The target is an intestinal fatty acid-binding protein from a lizard of the Lacertinae. The binder, a 118-residue nanobody, is modeled against a helix and its neighboring loops.

Target sequence: MAFDGTWKVEKSENYEKFMEAMGINLVKRKLGAHDNLKIIIQQDGNKFTIKESSNFRTIEIVFNLKENFDYSLADGTELHGNWDLKGSQLVGTFNRKDNGKELKALREIEGDEMIQTYVYEGVTAKRIFKRG

Starting nanobody: QVQLQESGGGLVQAGGSLRLSCAASGSSISDYPMGWYRQAPGKEREFVAAISRNGFAVYADSVKGRFTISRDNAKNTVYLQMNSLKPEDTAVYYCAVDLRLSSNELYWGQGTQVTVSS

Backbone model:
Amino acid sequence: MAFDGTWKVEKSENYEKFMEAMGINLVKRKLGAHDNLKIIIQQDGNKFTIKESSNFRTIEIVFNLKENFDYSLADGTELHGNWDLKGSQLVGTFNRKDNGKELKALREIEGDEMIQTYVYEGVTAKRIFKRG
Amino acid sequence: QVQLQESGGGLVQAGGSLRLSCAASGSSISDYPMGWYRQAPGKEREFVAAISRNGFAVYADSVKGRFTISRDNAKNTVYLQMNSLKPEDTAVYYCAVDLRLSSNELYWGQGTQVTVSS
């Protein structure tokens, strides 16, 4: 499946401003901006298994496309929402439990890169992963 | 109610070393990220270093290789080892803690003066 494999973050664009818009404090923003995030994606039909490994934590997430689930961001923000596969793009639609505001996410493959886009309150950030 | 108290500041000649301490009281800091910031007169407070609960550390470019942040959870204390000090390191140094993972509010200490003479 197109997203299957090991992905390591190589660079980020506008990520600190995105975290600031999310209300993440100065200490957490600096820690997050330098995190060496690795994700391992395995897709089996509609089921995704994702292992996230970073300098902060290692977690495993299991979800089915279009089915809502709960997810905690590394800063402690609680989300509720789902991923859907629309064409070649994974489209994530989530709401924060603490204020109800929407966080949109996109994952798309461009060659040996996966481009992850976040949108929150008009602020757009990108994280670019390489296969590793 | 947490209180943070910095110590270890003082006057030091360029090239020297200082070790700053940030002792917490009122609450344990062992589960929370900690940071050091500094403010020179007439300038904005700037990031120096941060450390996660499990010891992952990041540094400002201007101090990388010279400063080391560490924590001793048994003593409820965070340290900043400052080596190869330069006059431009002169500032009031503040520690900060985030006591709640779901809260993004920081608690700040009162600061300790570091003066590096040429």

The site centers on target residues Gly23 to Leu31, flanked by His34, Asn55, Phe56 and Ala74 to Gly76. Numbering is sequential along each chain. All structures and binding outcomes are computed, and none has been tested experimentally. Each variant is built on and compared with the incumbent, the best design so far.

## Variant 1

G35V/N54T gives a poorer predicted binder. In the starting nanobody, Gly35 grazes target Val27, and Asn54 hydrogen-bonds to the target's Asn55 backbone. The variant cannot be placed reliably, so the cause is unresolved.

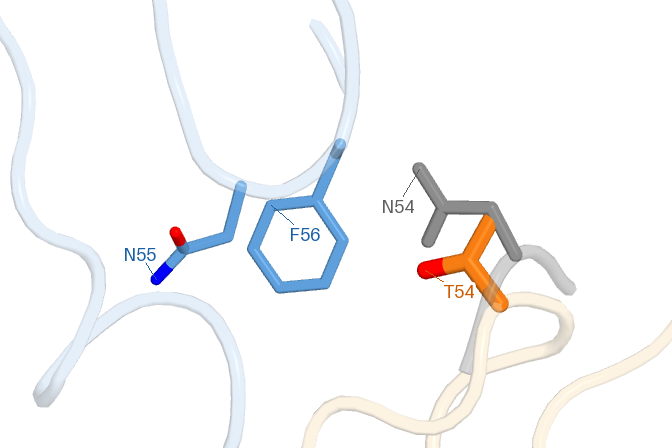
N54T beside target Asn55 and Phe56, with the old side chain gray, the new one orange and target residues blue. Dashes in these pictures mark polar contacts in a single prediction; the description keeps to bonds found in a majority of the models.

## Variant 2

D31I/S102D is predicted to be neutral and is dropped. Binder position 31 makes no stable contact either way, while position 102 only skims target Asp75 and Gly76, which may explain why added charge is tolerated.

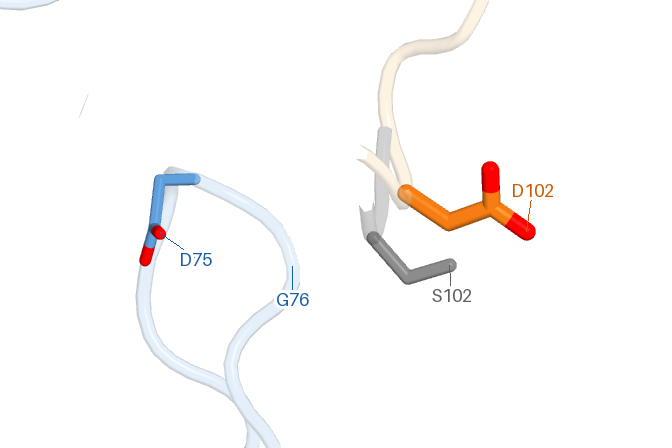
S102D beside target Asp75 and Gly76.

## Variant 3

With A50L/L106G, predicted affinity is much lower. The incumbent's Ala50 rests against target Leu31, and its Leu106 against target Asn25 and Val27. Leucine might crowd the first contact and glycine remove the second, but the variant's placement is too uncertain to tell.

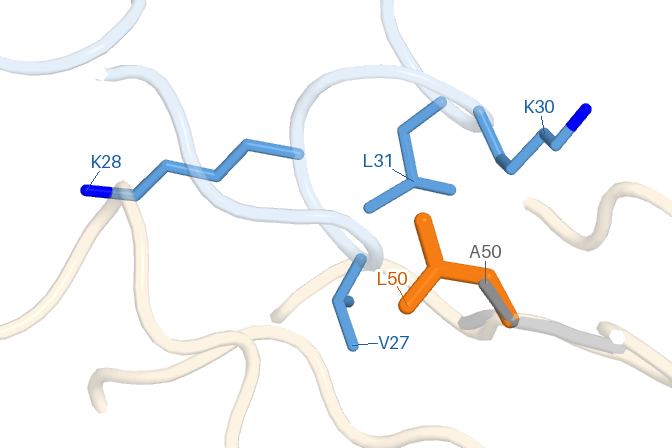
A50L, overlaid on the incumbent's pose, with target Val27, Lys28, Lys30 and Leu31.

## Variant 4

D98S is a better predicted binder and becomes the incumbent. In CDR3, serine keeps aspartate's hydrogen bond to target Asn25 but gives up the salt bridge to target Lys28. Possibly, shielding the carboxylate from water costs more than the ion pair returns.

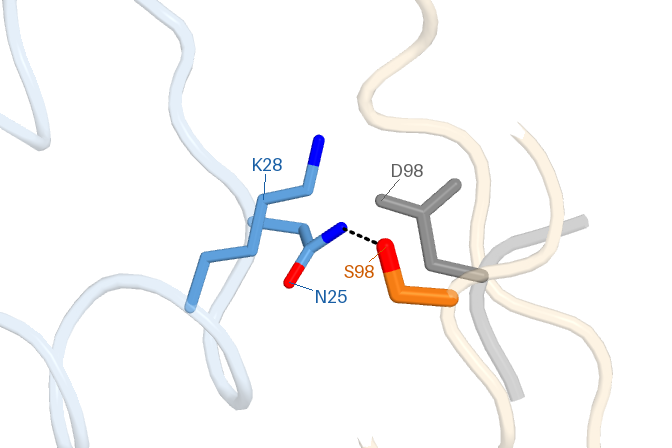
D98S beside target Asn25 and Lys28.

## Variant 5

P33A/S98D is predicted to be deleterious. Binder Ala33 loosens the packing against target Leu31. Target Lys28 regains its salt bridge and trades a hydrogen bond with binder Leu101 for one with binder Asn104. Undoing D98S could explain the decline, leaving alanine's share unknown.

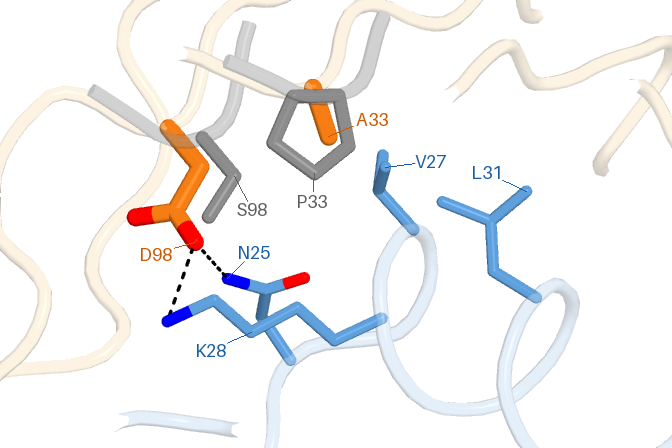
S98D and P33A with target Asn25, Val27, Lys28 and Leu31.

## Variant 6

Predicted affinity is higher with Y32N/S52I, and both swaps are kept. In CDR2, Ile52 extends serine's contact with target Leu31 to target Phe56, a nonpolar pairing, while binder position 32 stays out of steady contact. Binder Leu106 and Trp108 gain packing against target Leu26, although binder Pro33 and Asn104 lose some of theirs. Neither swap can be credited alone.

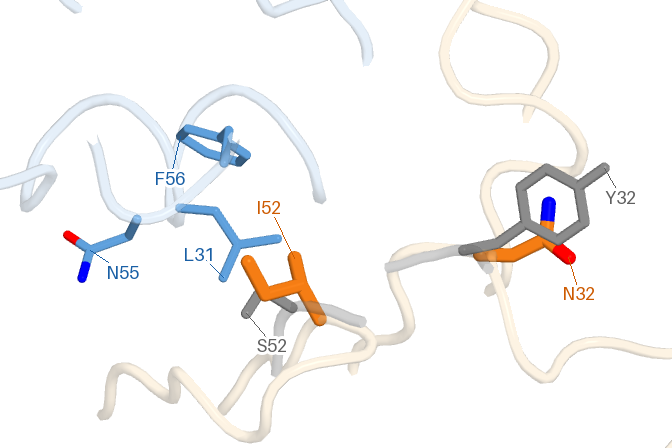
S52I and Y32N with target Leu31, Asn55 and Phe56.

## Variant 7

N54D/S103G leaves predicted affinity about level, so the incumbent stays. Binder Asp54 loses the hydrogen bond to target Asn55, while binder Pro33 regains target Leu31. The binder's Gly103 still bonds to target Lys28 through its backbone, which requires no side chain.

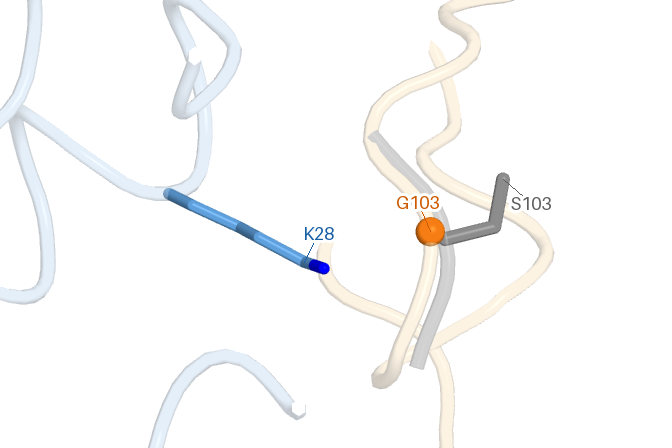
S103G beside target Lys28.

## Variant 8

P33N/A96L is a comparable predicted binder and is set aside. The binder's Asn33 packs against target Leu31, and its Leu96 and Ser98 against target Val27. Losing the hydrogen bond from framework Tyr37 to the target's Leu26 backbone may offset these gains.

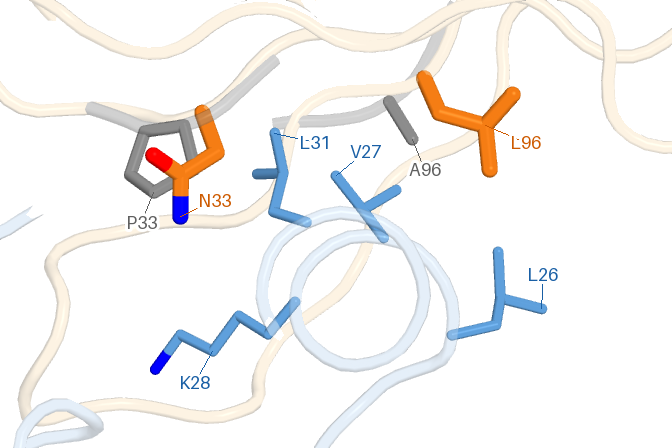
P33N and A96L with target Leu26, Val27, Lys28 and Leu31.

## Variant 9

P33S/I52S is predicted to be neutral, and the incumbent stands. Binder Ser33 touches the target lightly, as proline does. Binder Ser52 now reaches both target Leu31 and Phe56, suggesting that this contact does not require isoleucine.

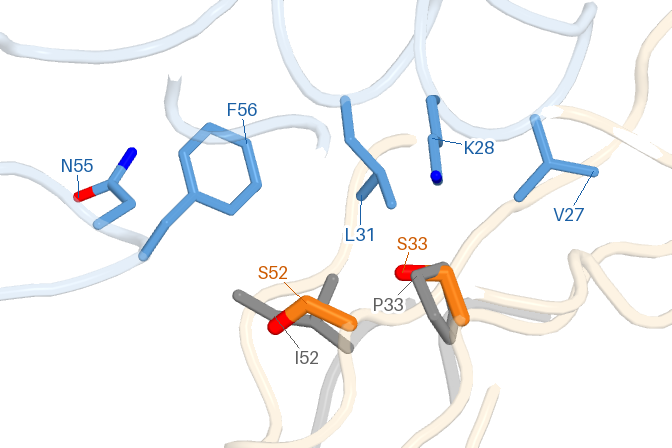
I52S and P33S with target Val27, Lys28, Leu31, Asn55 and Phe56.

## Variant 10

R100V/N104S changes predicted affinity little and is not retained. The binder's shorter Ser104 loses hydrogen bonds to the target backbone at Gly23 and Asn25. Target Lys28 switches backbone partners from binder positions 101 and 103 to 99, 100 and 102, so CDR3 may compensate by rearranging.

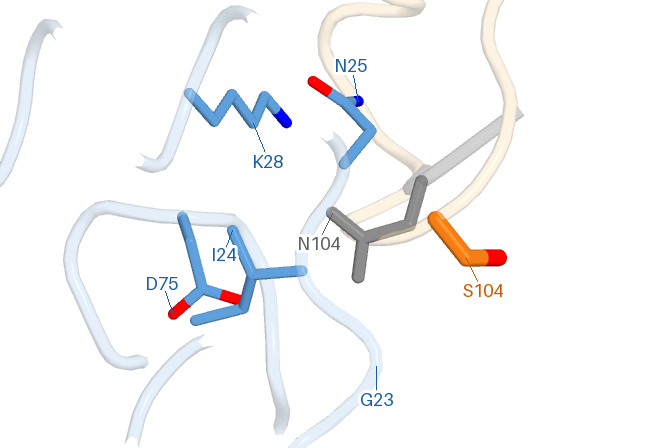
N104S with target Gly23, Ile24, Asn25, Lys28 and Asp75.

## Variant 11

D31I/R100N is predicted to be beneficial and is carried forward. Neither new residue makes a stable contact, but binder Pro33 now packs against target Val27, Lys28 and Leu31, while binder Asn104 loses packing against target Gly23. Removing arginine's positive charge near target Lys28 may help, though the effect looks indirect and neither swap is tested alone.

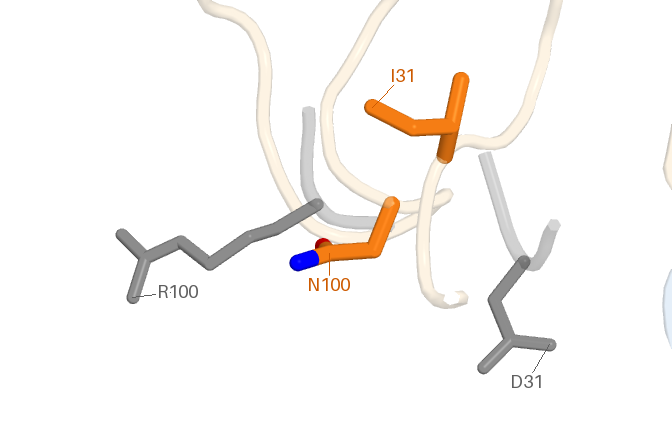
R100N and D31I, with no target residue near enough to draw.

## Variant 12

N54G lowers predicted affinity. The hydrogen bond to target Asn55 disappears, and binder Pro33 loses packing against target Val27 and Lys28. Aspartate also loses that bond in the neutral variant 7, so glycine's flexibility or missing side chain may matter more than the bond itself.

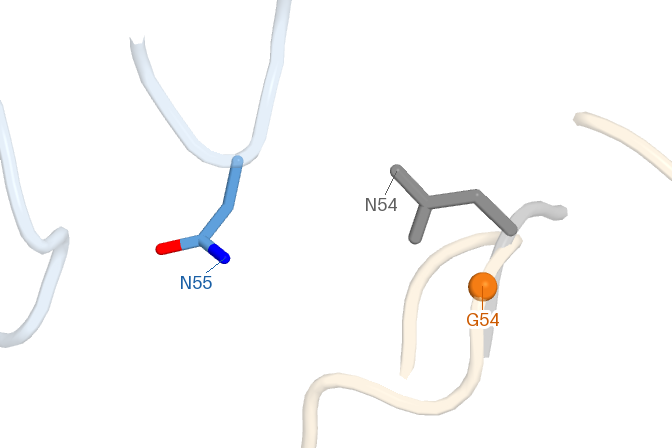
N54G beside target Asn55.

## Variant 13

L101I/S102P yields a better predicted binder and the new incumbent. Binder position 101 exchanges packing against target Phe56 and a backbone hydrogen bond to target Lys28 for packing against target Asp75. Binder Pro102, like serine, only brushes target Asp75 and Gly76. Proline and branched isoleucine may stiffen CDR3 favorably, but the contacts alone do not explain the gain.

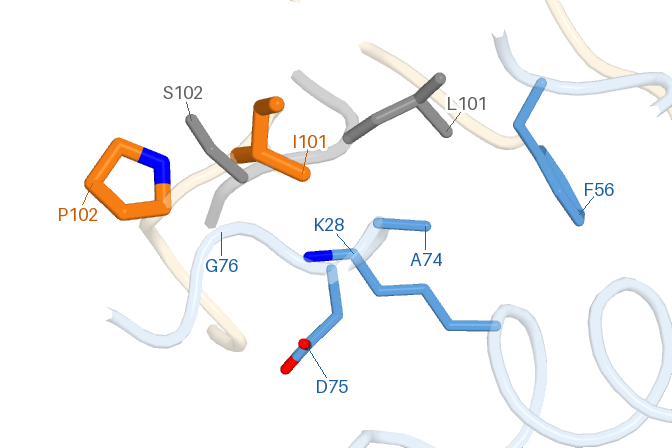
L101I and S102P with target Lys28, Phe56, Ala74, Asp75 and Gly76.

## Variant 14

P33T/A96G is predicted to be strongly deleterious. Binder Thr33 keeps target Val27 and Leu31 but loses target Lys28, and binder Gly96 gives up a light touch on target Val27. These modest changes hardly explain so large a drop, although both swaps could loosen their loops.

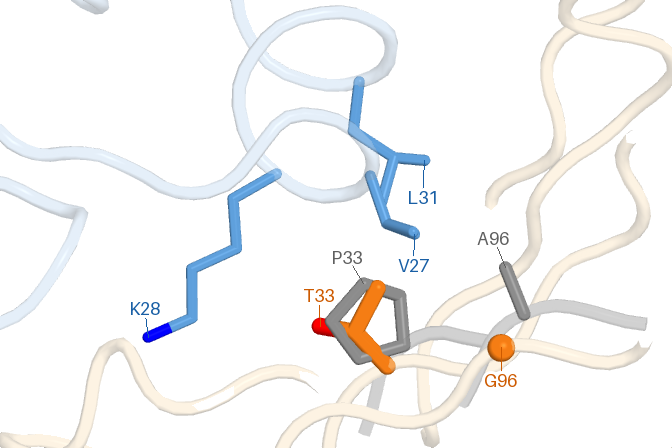
P33T and A96G with target Val27, Lys28 and Leu31.

## Variant 15

N32Q/N104T is a poorer predicted binder. The incumbent's Asn104 hydrogen-bonds to target Gly23, Asn25 and Lys28, whereas threonine merely packs against Gly23. Binder Ser103 gains contacts with target Ile24 and Asn25, apparently without compensating. Binder position 32 loses only a glancing contact, so the missing amide at 104 is the likelier cause.

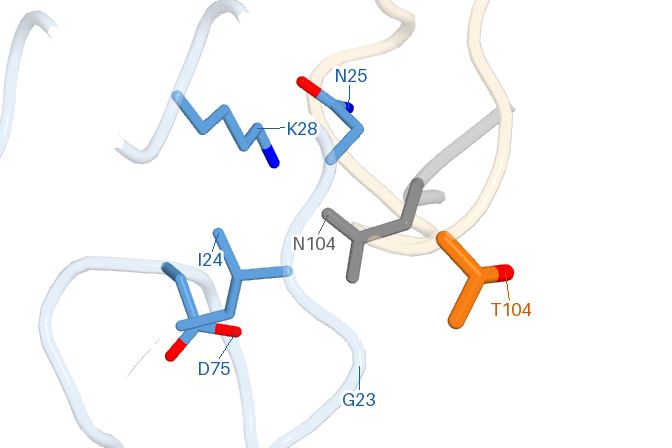
N104T with target Gly23, Ile24, Asn25, Lys28 and Asp75.

## Final design

The best design is variant 13, which carries D31I/Y32N/S52I/D98S/R100N/L101I/S102P. It is a far better predicted binder than the starting nanobody, and its interface is modeled with confidence.

Final sequence: QVQLQESGGGLVQAGGSLRLSCAASGSSISINPMGWYRQAPGKEREFVAAIIRNGFAVYADSVKGRFTISRDNAKNTVYLQMNSLKPEDTAVYYCAVSLNIPSNELYWGQGTQVTVSS

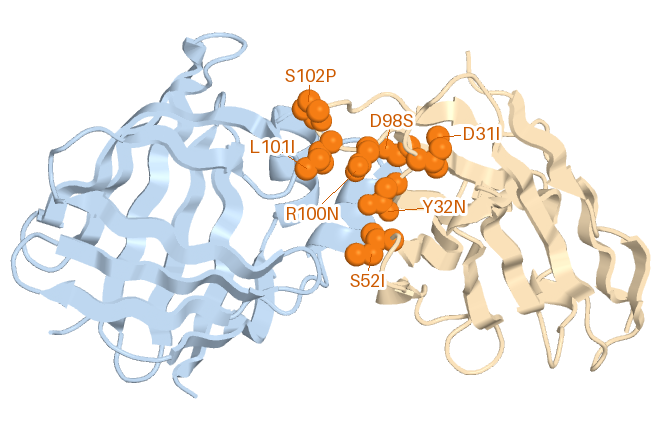
The final complex, with the target pale blue, the binder pale orange and side chains that differ from the start as orange spheres.

## What the predictions favor

The predictions favor a largely nonpolar binder face over the target helix. The binder's Pro33, Ala50, Ile52, Phe56 and Val58 surround target Leu31, while its Tyr37, Phe47, Leu106 and Trp108 engage target Leu26, Val27 and Lys30. Several of these are never varied, and paired swaps show some tolerance at positions 33 and 52.

Near target Asn25 and Lys28, uncharged polar binder residues are favored: serine at 98, asparagine at 104 and, less certainly, asparagine at 100. The binder pair Ile101 and Pro102 is preferred beside target Asp75.

The clearest choices to avoid are aspartate at binder position 98, despite its salt bridge, and glycine at 54. The largest predicted losses come from A50L/L106G and P33T/A96G, each of which alters two helix-facing residues and introduces a glycine.